# Fitting a nanobody to a polyketide cyclase family protein

This site asks a binder to cover small hydrophobic side chains on β-strands while accommodating the arginines, histidine and acidic helix around them. The target is a protein annotated as polyketide cyclase / dehydrase and lipid transport, from Actinoalloteichus hymeniacidonis, possibly a single domain of it.

Target sequence: MSAVARVPALWMSEVGGHQTDVWVSAAKRMDGWRVRIEGGHLVAGIVSAEVFPADALELSTAVGSGGRLVVAGRHLGEHRAVRVDRPAYDLEIAMLAGGDLLGRWLVRPEFLATLAGLLRRAASALDAREATT

Starting nanobody: QVQLVETGGGLVQAGGSLRLSCAASGNISRFLEMGWYRQAPGKQRELVAAIYRRGNLEYADSVQGRFTISRDNAKNAVYLQMNSLTPEDTAVYFCNAFVAPVRSPDTVYDYWGQGTQVTVSS

The two are predicted to dock like this:
Amino acid sequence: MSAVARVPALWMSEVGGHQTDVWVSAAKRMDGWRVRIEGGHLVAGIVSAEVFPADALELSTAVGSGGRLVVAGRHLGEHRAVRVDRPAYDLEIAMLAGGDLLGRWLVRPEFLATLAGLLRRAASALDAREATT
Amino acid sequence: QVQLVETGGGLVQAGGSLRLSCAASGNISRFLEMGWYRQAPGKQRELVAAIYRRGNLEYADSVQGRFTISRDNAKNAVYLQMNSLTPEDTAVYFCNAFVAPVRSPDTVYDYWGQGTQVTVSS
């Protein structure tokens, strides 16, 4: 259980963008904790992926530096890749699976420090828990 | 294009051990994840164990503590050590690789081996 935190984002379809959010939260699994990343999607409602805390830290670094990074994760047992990239002004987040683009979100530069912080805090809190056991 | 070849399957008595190997044709240090899945007759394919690019591990609850996945980047291979085997572990075991092209924004690929049979007799 942890607070749901978000940044504004634009979900991108072939015909344009739709205002939504990207959320970062903790997700409990039987074998430990994950960081859940979710994006609003006009058709699917929400698209989610859970990644290891260490991968969330790498995503946080990529968000802060404008670098490109792809990490593996899962949702409901199925593979999902999370990609961040900054090919232009906005940061792009994509979720991918099985030859499909599940969703693509643009995050404006003024929210990138916040997003990186959300990823780092979620991953670091879970890492601290693992260290005490 | 990635080719995966599994070896090490066979017949073993309950309580025994087997070690599966999966050799890959691509550079596994760049894959997002490699793993072992299994499929018993009449059942859906299920994840057994996975190793992620950064080294994180994932195991099915039913094999936790008995099976160990490992990776050797120099040999470009992934292994599954299976101990304390029971007849419930009988299945075809498949190697999987999950790969993202560096510049393709629209896809990721799963590659599968042809599978190796593991049979555990009582």

Residues are numbered sequentially along each chain, without an antibody numbering scheme. Structures and outcomes are computed, not measured: each effect comes from comparing how predicted interfaces score.

At the start, the binder's Leu32, Phe98 and Ala100 cover a patch around target Val70, Ala72 and Ala81. CDR2 meets the target's Phe52 and acidic helix, while binder Glu33, Tyr37, Tyr52 and Glu58 surround target Arg74.

## Serine in place of Asn56

With serine in place of Asn56 in CDR2, the mutant scores above the starting design and becomes the best design so far. Both side chains rest against target Phe52, so the contacts do not explain the gain. The shorter serine may simply fit more easily beside the ring.

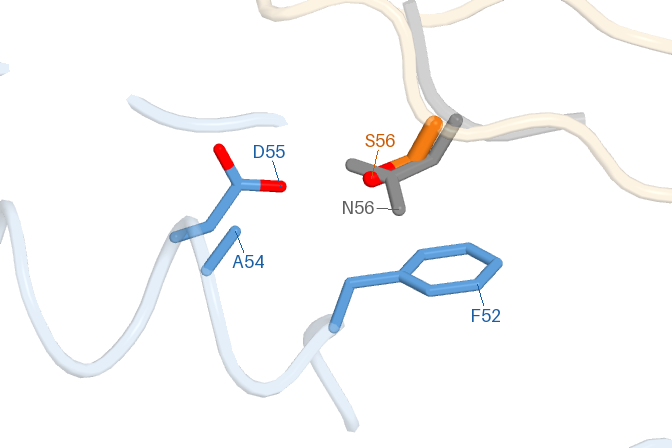
Serine in place of Asn56 near target Phe52, Ala54 and Asp55, with the old side chain gray, the new one orange and target residues blue. Dashes in these pictures mark polar contacts in a single prediction; some don't hold up in repeat predictions, and the text doesn't count them.

## Alanine in place of Ser56

Alanine in place of the binder's new Ser56 reduces predicted binding, and serine stays. Contact with target Phe52 persists. Since alanine is serine without its hydroxyl, the result suggests that some polarity matters here as well as small size.

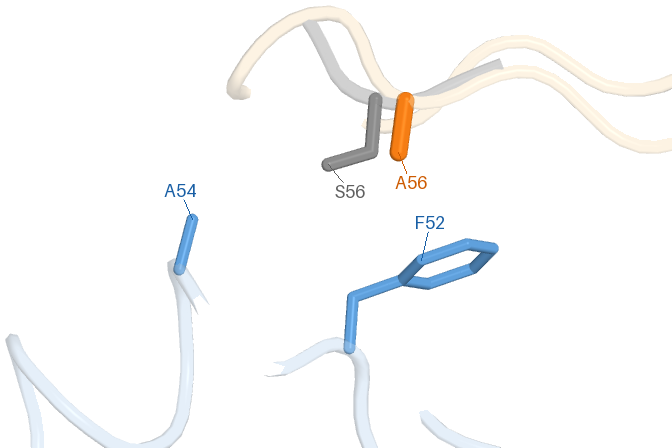
Alanine in place of Ser56, with target Phe52 and Ala54.

## Tyrosine in place of Phe98

Tyrosine in place of Phe98 in CDR3 is expected to reduce affinity and is not kept. The ring still lies against target Ala72, His79, Arg80 and Ala81. Further along the loop, however, binder Thr107 leaves target Gly99, and binder Val108 leaves target Leu96 and Ala97. Making room for the hydroxyl may shift CDR3.

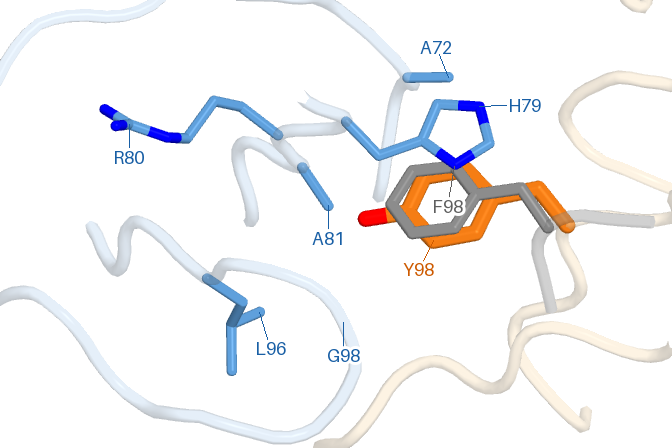
Tyrosine in place of Phe98, with target Ala72, His79, Arg80, Ala81 and Leu96.

## Leucine in place of Tyr59

Predicted binding is essentially unchanged with leucine in place of Tyr59 in CDR2. Either side chain only grazes target Asp31, so the ring probably contributes little to the interface. Tyr59 is retained.

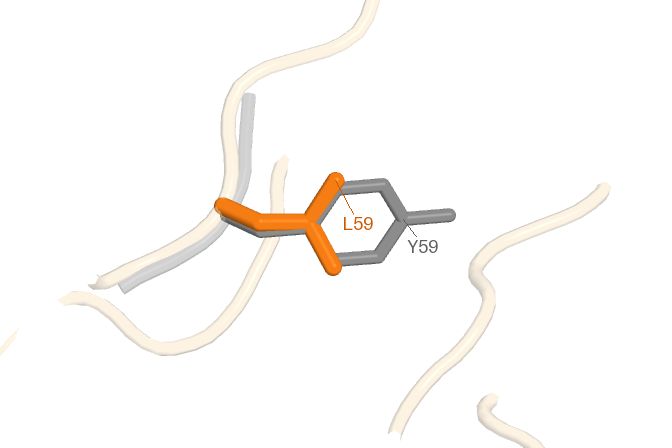
Leucine in place of Tyr59, with no target residue close enough to draw.

## Glutamine in place of Phe98 and asparagine in place of Asp110

With glutamine in place of Phe98 and asparagine in place of Asp110, both in CDR3, the modelled interface deteriorates. Glutamine reaches only target His79 of the patch the ring covered, and Asn110 lacks the aspartate's hydrogen bond to that histidine. Binder Tyr37 gains a hydrogen bond to it, but binder Val108 loses target Leu96. Either mutation could be responsible, and neither is kept.

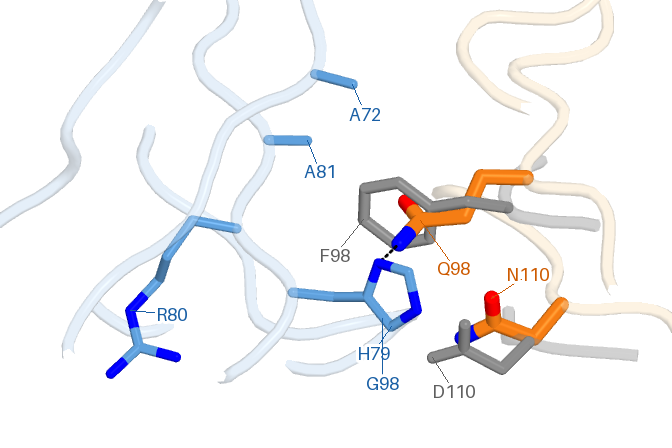
Glutamine in place of Phe98 and asparagine in place of Asp110, with target Ala72, His79, Ala81 and Gly98.

## Serine in place of Arg54

Serine in place of Arg54 in CDR2 improves predicted binding and is carried forward. The arginine forms a salt bridge with target Glu58 on the helix, whereas serine hydrogen-bonds to nearby target Asp55. The binder's own Glu58 also settles against target Phe52. A short side chain may let the loop sit better, outweighing an exposed charge pair that competes with water.

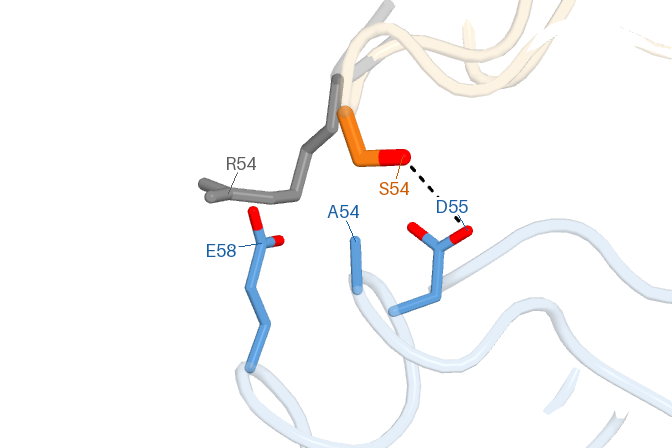
Serine in place of Arg54, with target Ala54, Asp55 and Glu58.

## Tryptophan in place of Leu32 and arginine in place of Phe98

A mutant with tryptophan in place of Leu32 in CDR1 and arginine in place of Phe98 in CDR3 is far less likely to bind, by the model, and is dropped. The original residues share target Ala72 and cover its neighbours. The mutant cannot be placed reliably, so its contacts are unknown. Added bulk and charge plausibly suit this patch poorly, but their effects cannot be separated.

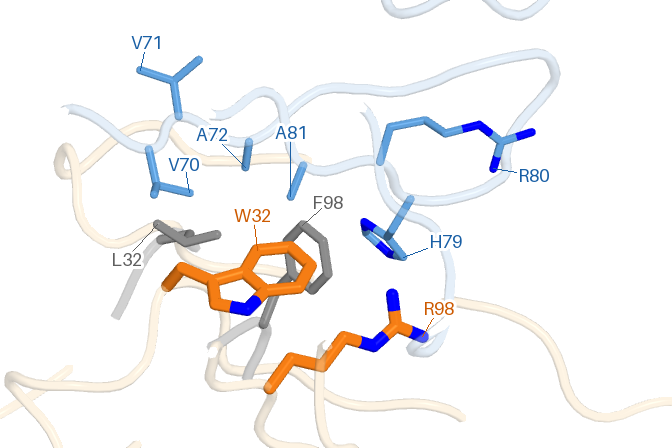
Tryptophan in place of Leu32 and arginine in place of Phe98, with target Val70, Ala72, His79 and Ala81.

## Serine in place of Glu33 and lysine in place of Thr107

Together, serine in place of Glu33 in CDR1 and lysine in place of Thr107 in CDR3 are expected to enhance affinity. Both join the best design so far. Ser33 gives up a salt bridge to target Arg74 and a hydrogen bond to target His79, while binder Glu58 now lies against that arginine. Lys107 keeps the threonine's contact with target Gly99 and adds a hydrogen bond to its backbone. The gain could come from that bond, from less crowding near target Arg74, or from both.

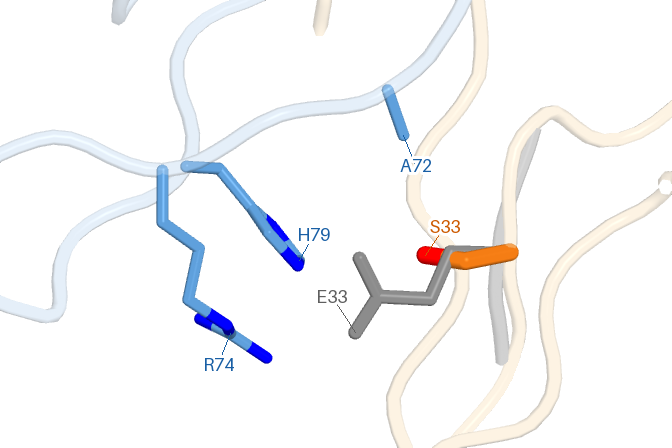
Serine in place of Glu33, with target Ala72, Arg74 and His79.

## Arginine in place of Asn96

Arginine in place of Asn96 in CDR3 scores far below the best design so far and is discarded. The asparagine only brushes target His79. Arginine brings a positive charge close to target Arg74, and binder Asp110 loses its hydrogen bond to the histidine. Repulsion is a likely cause, so even a position with little contact can be constrained.

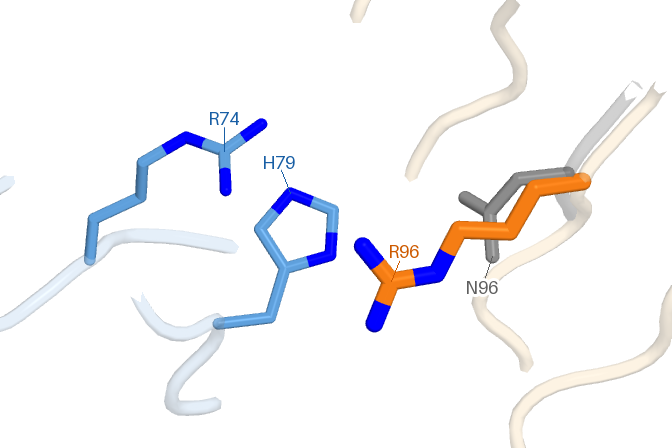
Arginine in place of Asn96, with target Arg74 and His79.

## Glutamine in place of Phe98

On its own, glutamine in place of binder Phe98 sharply reduces predicted binding, so phenylalanine stays. Contacts with target Ala72, Arg80 and Ala81 disappear, leaving His79. Binder Lys107 also loses its hydrogen bond to target Gly99, and binder Val108 parts from target Leu96 and Ala97. The ring appears both to cover the strands and to position the rest of CDR3, which a flexible amide does poorly.

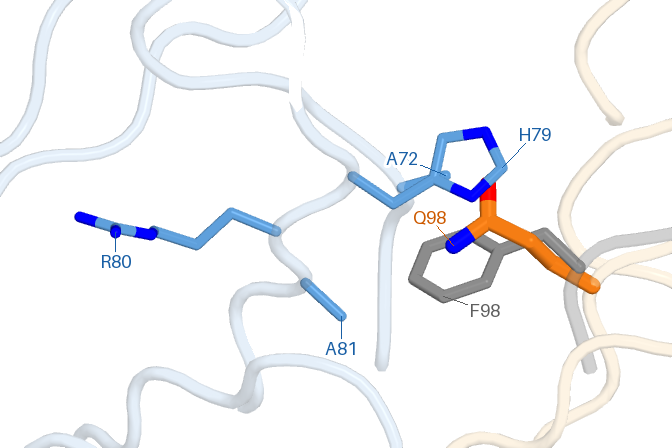
Glutamine in place of Phe98, with target Ala72, His79, Arg80 and Ala81.

## Tryptophan in place of Glu58 and threonine in place of Phe98

With tryptophan in place of Glu58 and threonine in place of Phe98, the nanobody is much less likely to bind, by the model. Neither mutation is kept, and the predicted placement is too uncertain to read contacts from. The pair removes both a salt bridge to target Arg74 and the ring over the strands, and either loss could matter.

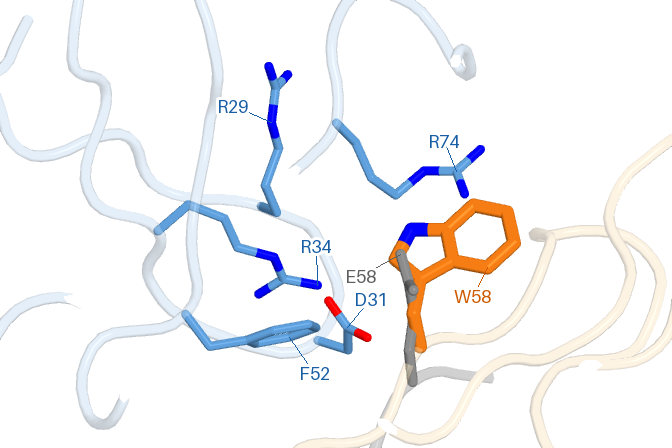
Tryptophan in place of binder Glu58, with target Arg29, Asp31, Arg34, Phe52 and Arg74.

## Glutamine in place of Phe98 and tryptophan in place of Asp106

When CDR3 carries glutamine in place of Phe98 and tryptophan in place of Asp106, the modelled interface deteriorates severely, and the pair is set aside. Trp106 trades a salt bridge with target Arg83 for contact with target Glu92, Ala94, Leu101 and Arg104. Gln98 hydrogen-bonds to target His79 but leaves the rest of the patch, and binder Lys107 loses target Gly99. Glutamine alone already costs heavily, so this shows only that the tryptophan does not rescue it.

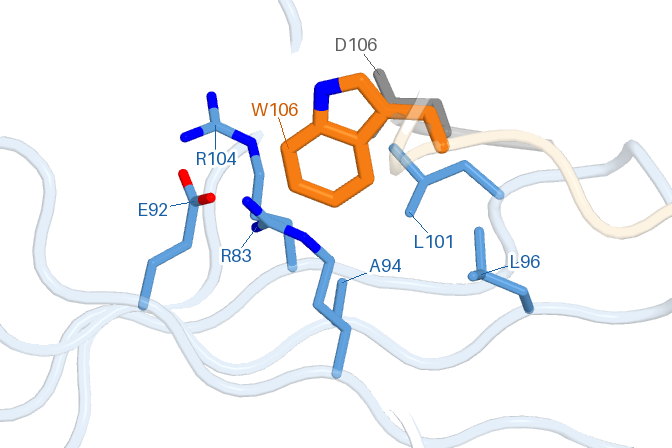
Tryptophan in place of Asp106, with target Arg83, Glu92, Ala94, Leu101 and Arg104.

## Asparagine in place of Ser54

Asparagine in place of Ser54 in CDR2 scores below the best design so far, which keeps its serine. Both residues hydrogen-bond to target Asp55. In the mutant, binder Glu58 gains a salt bridge to target Arg34 but also approaches the like-charged target Asp31. These mixed changes give no clear explanation, though the position may favor a shorter side chain.

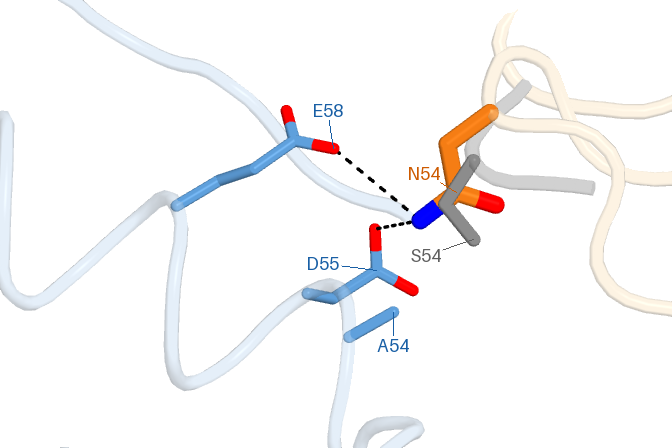
Asparagine in place of Ser54, with target Ala54, Asp55 and Glu58.

## Leucine in place of Ser56 and tryptophan in place of Lys107

Leucine in place of binder Ser56, combined with tryptophan in place of Lys107, is expected to reduce affinity greatly and is not adopted. Leucine still meets target Phe52, and tryptophan spreads over target Gly99, Asp100 and Leu101. However, the lysine's hydrogen bond is lost, as are those from binder Ser54 to target Asp55 and binder Asp110 to target His79. One or both larger residues may displace these polar contacts.

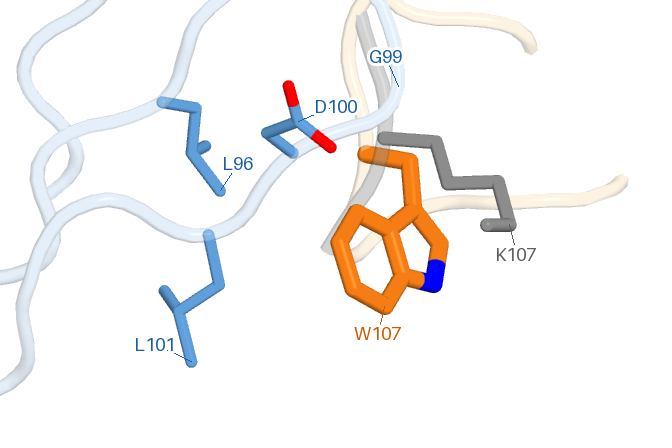
Tryptophan in place of Lys107, with target Leu96, Gly99, Asp100 and Leu101.

## Phenylalanine in place of Tyr59

Phenylalanine in place of binder Tyr59 scores about level with the best design so far, and tyrosine stays. Contact with target Asp31 remains marginal. As with leucine, this suggests a tolerant position at the edge of the site.

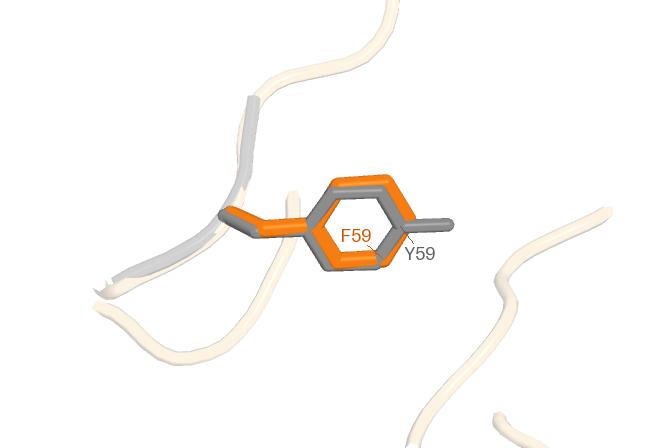
Phenylalanine in place of Tyr59, with no target residue near enough to show.

## Tryptophan in place of Phe98

Tryptophan in place of binder Phe98 reduces predicted binding and is not kept. It touches the same target residues as phenylalanine, but binder Leu32 moves from target Ala72 to Val71. The larger ring may crowd its neighbour, and a new hydrogen bond from binder Tyr37 to target His79 does not compensate.

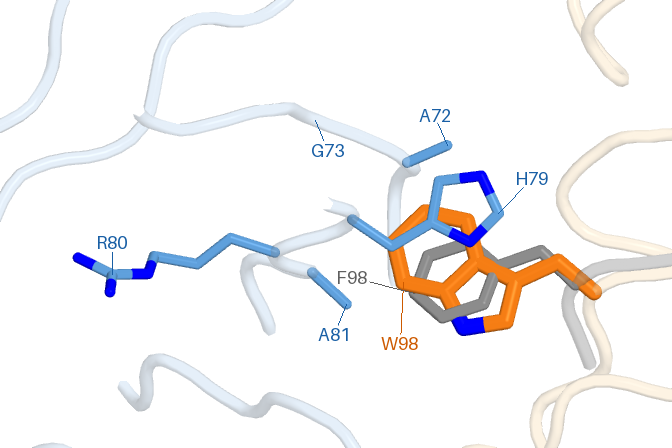
Tryptophan in place of Phe98, with target Ala72, Gly73, His79, Arg80 and Ala81.

## The resulting design and what the predictions favor

The best design overall has serine in place of Glu33, Arg54 and Asn56, and lysine in place of Thr107. It scores far above the start, and its interface is predicted with confidence.

Final sequence: QVQLVETGGGLVQAGGSLRLSCAASGNISRFLSMGWYRQAPGKQRELVAAIYRSGSLEYADSVQGRFTISRDNAKNAVYLQMNSLTPEDTAVYFCNAFVAPVRSPDKVYDYWGQGTQVTVSS

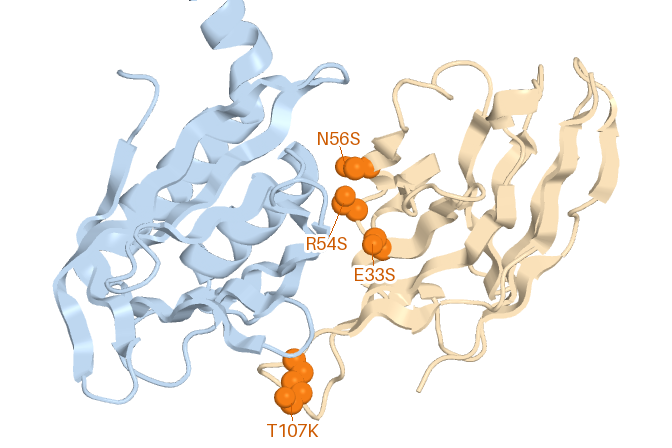
The final complex, with the target pale blue, the binder pale orange and side chains that differ from the start as orange spheres.

The predictions favor a hydrophobic centre with phenylalanine at binder position 98, flanked by Leu32 and Ala100. Binder Tyr37, Tyr52 and Glu58 supply polar partners for target Arg74. In CDR3, Asp106 pairs with target Arg83, Asp110 bonds to target His79, and Val108 covers target Leu96 and Ala97, though none of these is tested alone.

Around that centre, the predictions favor small polar serines at binder positions 54 and 56, facing target Asp55 and Phe52. Ser33 and Lys107 are supported only as a pair, and position 59 tolerates both replacements tried. They disfavor a larger or more polar residue at 98, arginine at 96 beside target Arg74, and bulky hydrophobic residues at 56 and 107 together.